# Side-chain replacements in a minibinder against Acetobacter BolA

A protein surface that mixes arginines with small aliphatic side chains poses an awkward chemical problem: a binder has to cover the nonpolar groups without stranding the neighbouring charges away from water or a polar partner. The site considered here, on the stress response and cell division protein BolA from Acetobacter, is of this kind, and is formed mainly by a helix and a nearby strand.

Target sequence: MATVRNSASTHAPQGPRATRVRDVLTQTFTPLKMDIQDESHRHAHHVAMVRGPEAGASETHFRILLVSGAFDGVGRVARHRMVNEALKAEFDAGLHALALTLRTPEEDAKIS

Starting minibinder, 63 residues: SRKEAIEFIMKVIEKNLTPKEAKTFIRLFGSYIPEPIRRGMSNKGLLKAFFEFLEEFIRENRQ

Computed backbone of the complex, before any changes:
Amino acid sequence: MATVRNSASTHAPQGPRATRVRDVLTQTFTPLKMDIQDESHRHAHHVAMVRGPEAGASETHFRILLVSGAFDGVGRVARHRMVNEALKAEFDAGLHALALTLRTPEEDAKIS
Amino acid sequence: SRKEAIEFIMKVIEKNLTPKEAKTFIRLFGSYIPEPIRRGMSNKGLLKAFFEFLEEFIRENRQ
């Protein structure tokens, strides 16, 4: 019985890519937990104080935690393949890099 | 040096993987050991992580 709520770490308005990523990963993996952080600002010291910090251009690097039963019995390379392939359209559209932490519910329970 | 370690990694990739496999491997390895984490690793640690991931990639990709 999985009672852990899907915890979104972002309550502020998200850019359009983060929204699409959340939708795709929810539909594909039905996660017990998902956390998506835009890390694009770590690659630009000057904060995009210009009108578009939420613009698609600022969504080039994501850090994602994904906890899903879909990873049960799946090796670490295959997990990374599954997620990177699910987001292929975003790489084609300007996503530059992912940082992924991919766990089964059982693995996540052991470190919680 | 880190430059030498990266050059070695790229040569091993070229020797062991087709161009299509290499493109896929580089993307997957990058999501596994992203640049901030890689920056904090020793060259020995990076190479160890690389070979473990490559071995698993070849095993799974060619099954």

In the starting model, binder helix 2 lies against target His80, Arg81 and Asn84 and reaches the strand that carries target Leu98, Ala99 and Leu100. Binder helix 3 meets target Arg76, Val77, Ala78 and Arg81. All structures and effects on binding described here are computed from modelled interfaces, not measured.

Each mutant carries a single replacement in the binder and is compared with the parent sequence, meaning the best design up to that point.

## Helix 2 and the target helix

Y32L replaces binder Tyr32, which hydrogen bonds to target Arg76 and rests against both that arginine and target His80. Predicted binding is much weaker. Leucine still touches both residues but cannot make the hydrogen bond, which suggests that nonpolar contact alone is a poor substitute for a flat ring tipped with a hydroxyl.

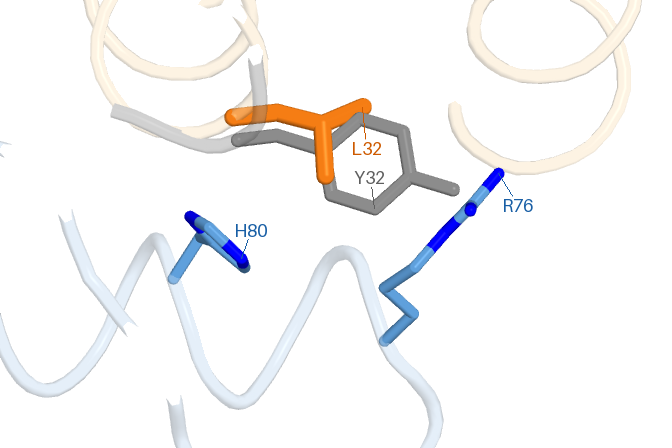
Y32L beside target Arg76 and His80, with the old side chain in gray, the new one in orange and target residues in blue. These views use one predicted model apiece and draw its polar contacts as dashes; a bond that most other predictions lack is treated as absent in the text.

K20E reverses the charge of binder Lys20, a helix 2 residue with no persistent contact with the target. The mutant is predicted to bind more strongly and becomes the parent sequence. Glu20 makes no lasting contact either, so the contacts do not explain the gain, although a less positive binder may suit this arginine-rich site.

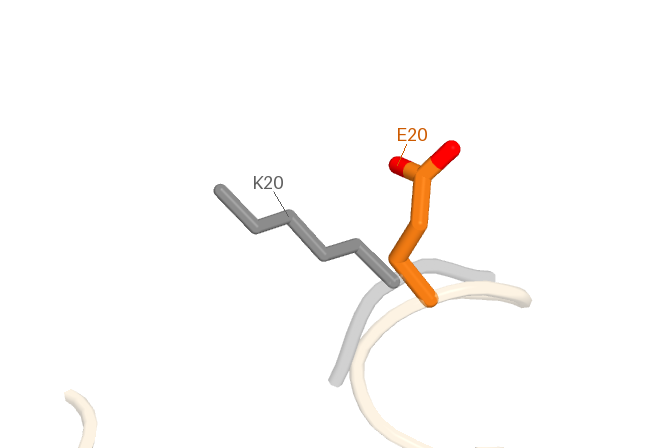
K20E, with no target residue near enough to be drawn.

L28E puts a carboxylate in place of binder Leu28, which nestles against target His80, Arg81 and Asn84. The result is a large drop in predicted binding. Glu28 forms a salt bridge with target Arg81 and still touches Asn84, but it leaves His80 and sits near the like charge of target Glu85. Binder Phe57 gains contact with target Arg81, while binder Phe53 loses target Arg76. The ion pair apparently cannot repay the lost nonpolar fit and the added repulsion.

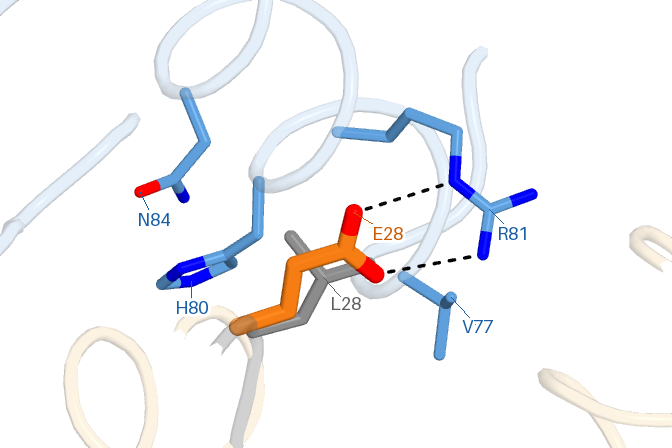
L28E among target Val77, His80, Arg81 and Asn84.

## Helix 3 at target Val77 and Ala78

In F57I, the ring of binder Phe57, which lies on target Val77, gives way to a β-branched side chain. Binding is predicted to be far weaker. The mutant has no reliably modelled placement on the target, so its contacts cannot be described. Isoleucine may lack the reach and breadth needed to cover the valine.

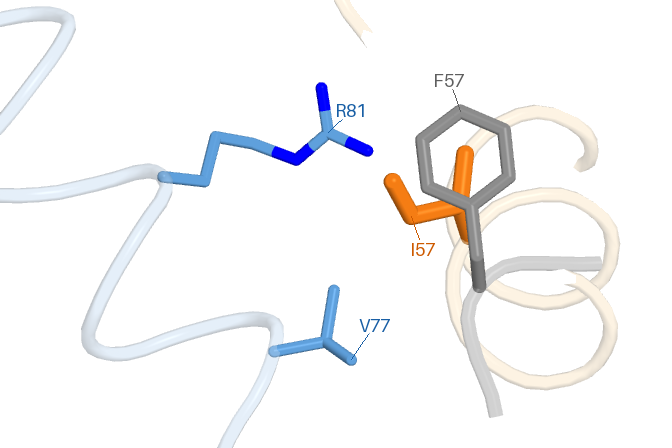
F57I with target Val77 and Arg81.

Binder Glu60 touches target Val77 and Ala78 and hydrogen bonds to the Ala78 backbone. Changing it to tyrosine, E60Y, greatly weakens predicted binding. Tyr60 leans on target Ala78 and Arg81, without the backbone bond or the Val77 contact. A carboxylate suits the exposed amide groups at the start of a helix, and an aromatic side chain probably cannot fill that role here.

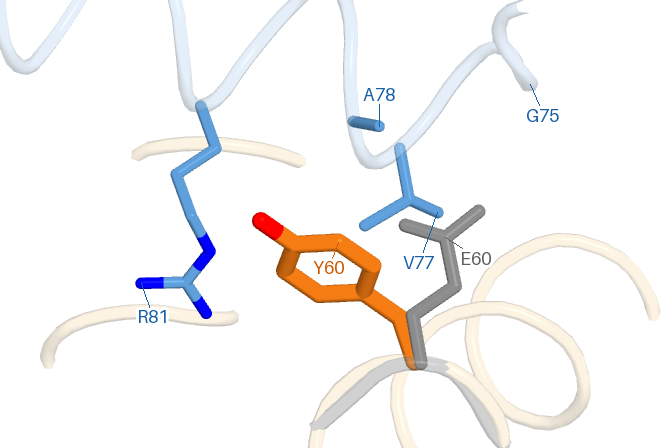
E60Y near target Gly75, Val77, Ala78 and Arg81.

## Helix 2 between the target helix and strand

R27S shortens binder Arg27, which in the parent sequence lies against target Phe91. Predicted binding falls sharply. Ser27 hydrogen bonds to target Asn84 but no longer reaches the phenylalanine. The long arginine side chain, whose methylenes and flat cationic head both pair well with aromatic rings, seems to be worth more than the new polar contact.

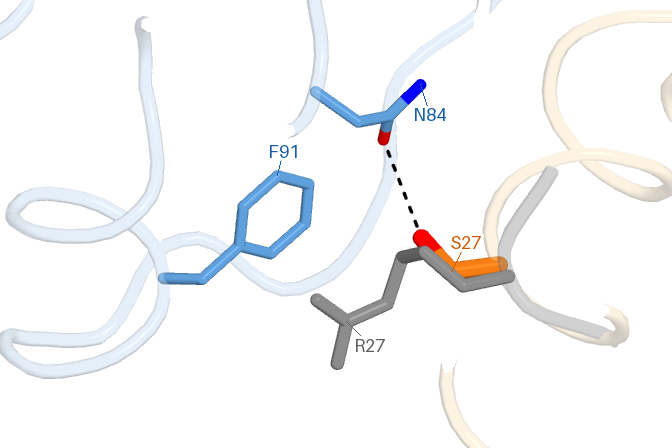
R27S with target Asn84 and Phe91.

P36I exchanges binder Pro36, which has no stable contact with the target, for isoleucine. This mutant is expected to bind much more weakly, and its position on the target is uncertain. No lost proline contact accounts for the result. One possibility is that the ring's constraint on the backbone helps to shape this stretch of helix 2.

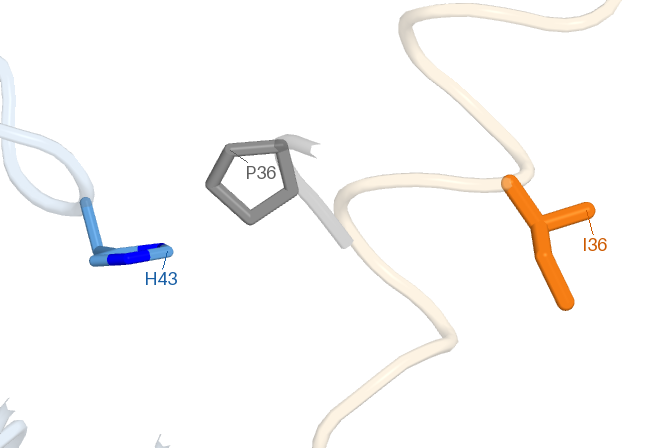
P36I superimposed on the parent's pose, with target His43.

L28K introduces a positive charge at binder Leu28, the residue seated against target His80, Arg81 and Asn84. Computed binding is far weaker, and no dependable bound arrangement emerges. Lysine would probably be repelled by target Arg81, but since glutamate also does poorly, the simpler inference is that this spot prefers an uncharged, nonpolar side chain.

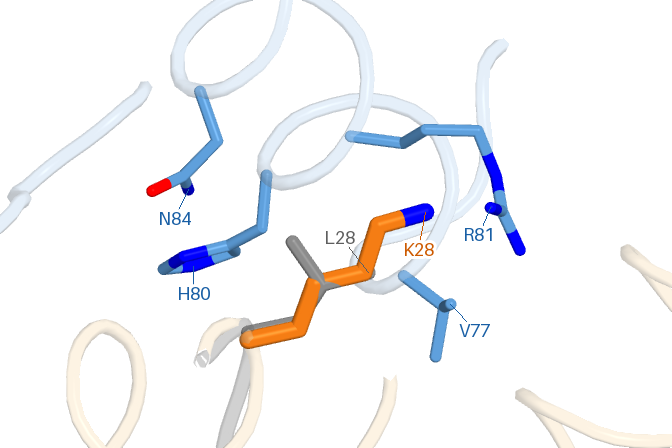
L28K overlaid on the parent's pose, with target Val77, His80, Arg81 and Asn84.

P34G removes the ring of binder Pro34, which sits against Ala99 in the target strand. Predicted binding is stronger, and the replacement joins K20E in the parent sequence. Gly34 only grazes Ala99, and binder Arg38 now approaches the like charges of target Arg42 and Arg63. Neither change explains an improvement. Glycine may let the binder backbone settle more comfortably beside the strand.

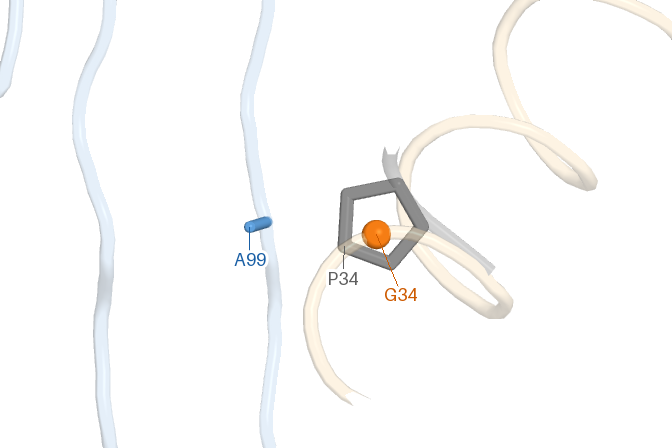
P34G next to target Ala99.

G34E gives an acidic side chain to binder Gly34, which has only marginal contact with target Ala99. The prediction is for weaker binding, so glycine stays. Glu34 restores contact with Ala99, yet both residues that make this contact, proline and glutamate, fare worse than glycine. Small size or backbone freedom therefore appears to matter more than covering the alanine.

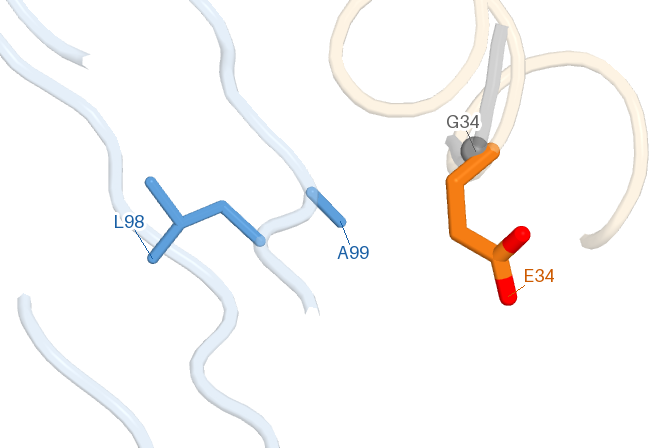
G34E beside target Leu98 and Ala99.

## Helix 3 along the target helix

F53I alters binder Phe53, whose ring lies across target Arg76 and Val77. Predicted binding weakens greatly. Ile53 only brushes these residues, suggesting that the shorter, branched side chain cannot span the gap that phenylalanine fills.

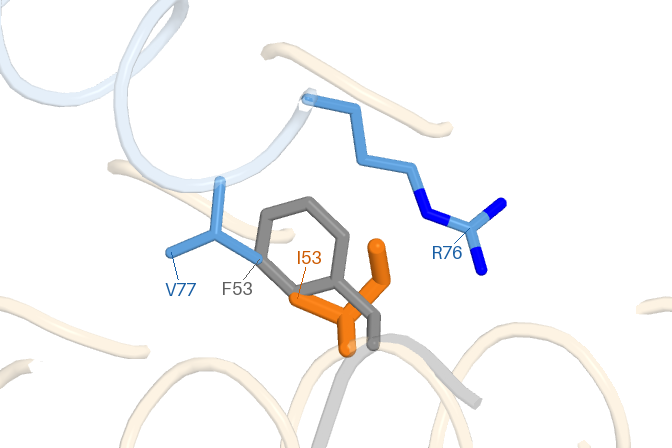
F53I with target Arg76 and Val77.

F53L places leucine at the same position, where binder Phe53 covers target Arg76 and Val77. Much weaker binding is predicted, and the complex cannot be modelled with confidence. Leucine is well suited to helices, so β-branching alone is unlikely to explain the isoleucine result. The loss of the broad aromatic face is a reason that fits both mutants.

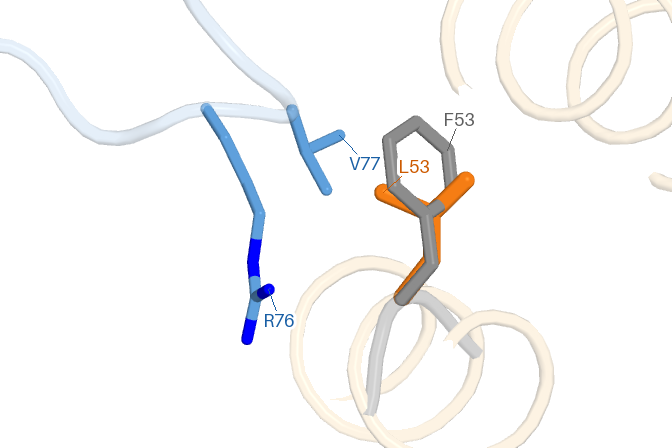
F53L placed onto the parent's pose, with target Arg76 and Val77.

Near the end of helix 3, binder Asn61 hydrogen bonds to target Arg81. With the replacement N61Y, predicted binding is weaker. Tyr61 finds no regular partner on the target, so the likely cost is a hydrogen bond lost with nothing gained from the larger ring.

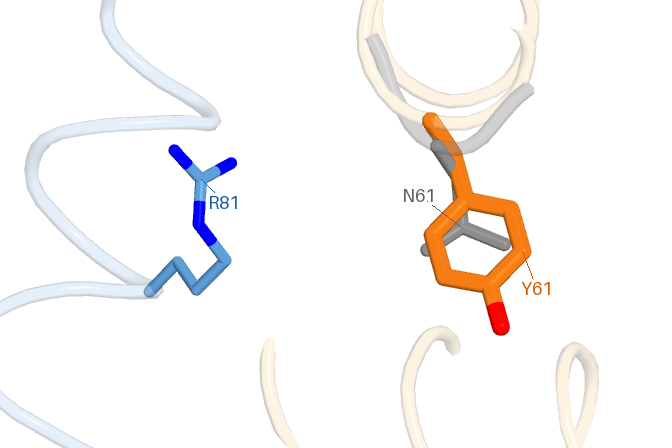
N61Y and target Arg81.

## The strand edge and the polar rim

G30I adds a branched hydrophobic side chain at binder Gly30, a helix 2 position in glancing contact with target Leu98. Predicted binding is about the same, and the parent sequence is retained. Ile30 still only skims Leu98, while binder Glu60 loses its hydrogen bond to the target Ala78 backbone. There seems to be room for bulk here but little reward, and losing that bond is evidently not always costly in the models.

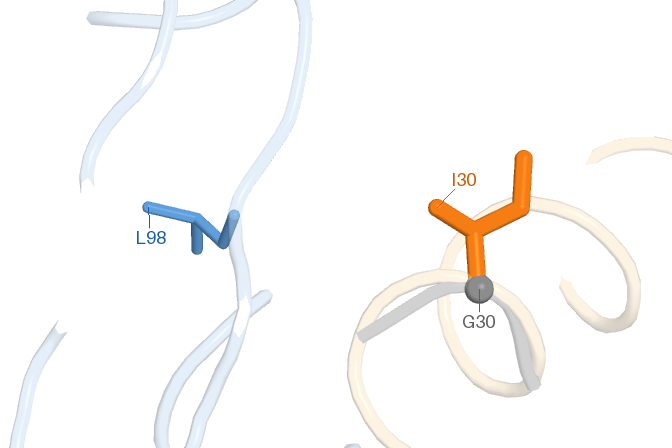
G30I beside target Leu98.

E56R reverses the charge of binder Glu56 on helix 3, which lies against target Arg76 and forms a salt bridge with it. The mutant shows a large loss of predicted binding. Arg56 touches target Val77 instead. Binder Glu52 also loses its salt bridge to target Arg76, binder Phe53 parts from that arginine, and binder Phe57 leaves Val77. Repulsion between the arginines probably unsettles this whole face of helix 3.

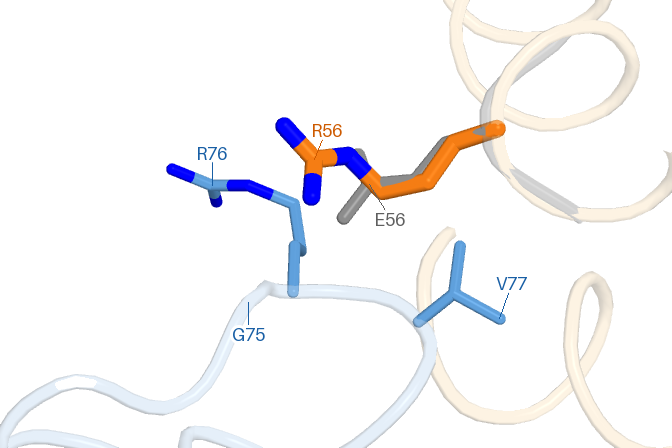
E56R near target Gly75, Arg76 and Val77.

N61E substitutes a carboxylate for the amide of binder Asn61, the hydrogen-bond partner of target Arg81. Predicted binding is essentially unchanged, and the replacement is not carried forward. Glu61 forms a salt bridge with the same arginine. Taken with the tyrosine mutant, this suggests that a polar link to Arg81 is useful but that making it ionic adds little, perhaps because water competes for both charges.

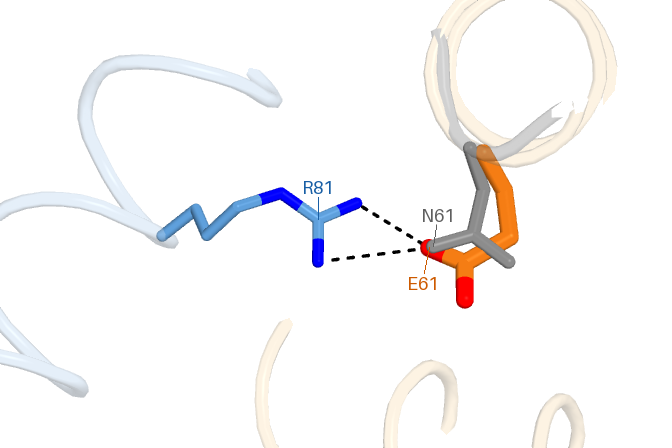
N61E and target Arg81.

T24R installs a long, positive side chain at binder Thr24, a helix 2 residue just within reach of target Arg81. Weaker binding is predicted. Arg24 keeps no consistent contact with the target, and the hydrogen bond from binder Asn61 to Arg81 disappears. The added charge may push the target arginine away from its partner.

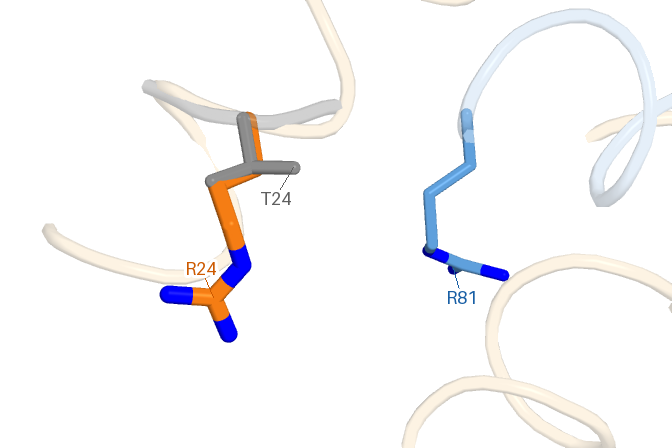
T24R with target Arg81.

E60W puts an indole at binder Glu60, which contacts target Val77 and Ala78 and bonds to the backbone of the latter. Predicted binding is weaker than for the parent sequence. Trp60 retains only nonpolar contact with Ala78. As with tyrosine, the backbone hydrogen bond and the Val77 contact vanish together, so either or both may underlie the preference for glutamate.

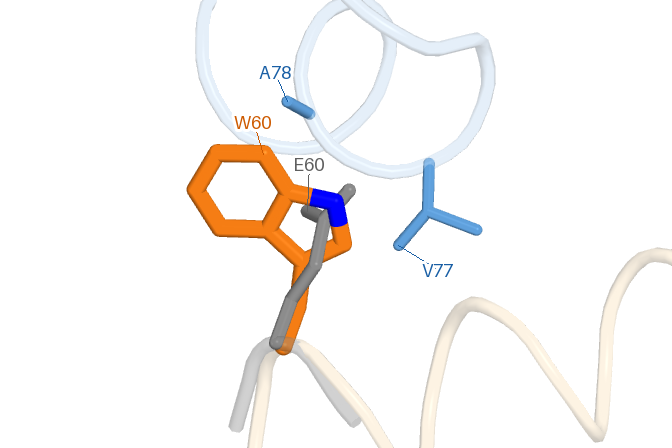
E60W beside target Val77 and Ala78.

Y32H brings a smaller, polar ring to binder Tyr32, which rests on target Arg76 and His80 and hydrogen bonds to the arginine. Binding is computed to be much weaker. His32 still touches both residues but hydrogen bonds to target His80 instead. Binder Ser31 loses its own bond to His80, and binder Phe53 gains contact with that histidine. Leucine and histidine both give up the bond to Arg76, which points to the reach and hydroxyl of tyrosine as the important features.

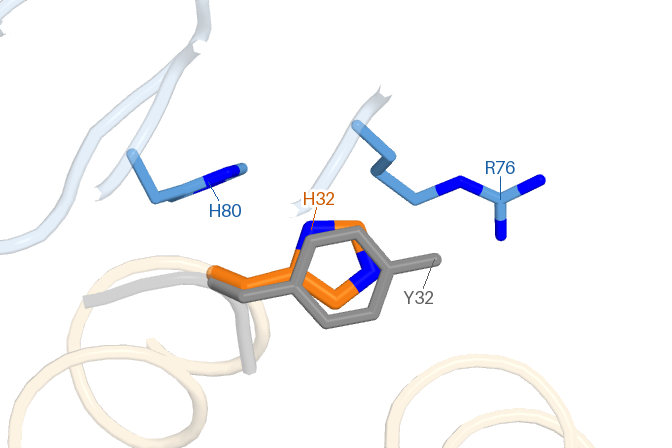
Y32H with target Arg76 and His80.

## The interface as a whole

The best design carries K20E and P34G. Its predicted binding is much stronger than that of the starting minibinder, and its interface is modelled with confidence.

Final sequence: SRKEAIEFIMKVIEKNLTPEEAKTFIRLFGSYIGEPIRRGMSNKGLLKAFFEFLEEFIRENRQ

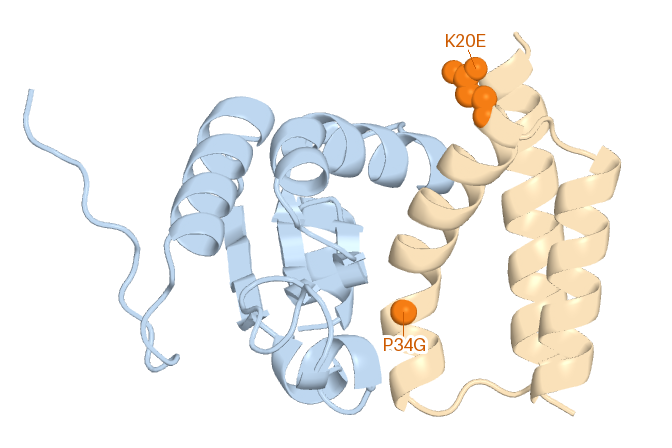
The final complex, with the target in pale blue, the binder in pale orange and the side chains that differ from the start as orange spheres.

On binder helix 2, the predictions favor nonpolar Leu28 against target His80, Arg81 and Asn84, Tyr32 with its hydrogen bond to target Arg76, and the long Arg27 against target Phe91. Binder Ser31 hydrogen bonds to target His80 and Asn84 and pairs backbone to backbone with target Leu100, although no mutant tests its importance.

On binder helix 3, they favor aromatic rings at Phe53 and Phe57 over target Val77, with Phe53 also covering target Arg76. Polar partners surround these rings: binder Glu52 and Glu56 for target Arg76, binder Glu60 for the target Ala78 backbone, and either asparagine or glutamate at binder position 61 for target Arg81. Outside the main contacts, the preferred binder residues are glutamate at position 20, glycine at 34 and proline at 36, for reasons that the contacts leave open.

The predictions argue against a charge of either sign at binder position 28, arginine at 24 or 56, aliphatic substitutes for the interface rings, histidine at 32, serine at 27, and bulky aromatics at 60 or 61. At this site, a new hydrogen bond or salt bridge is not expected to strengthen binding when it comes at the expense of an existing close fit.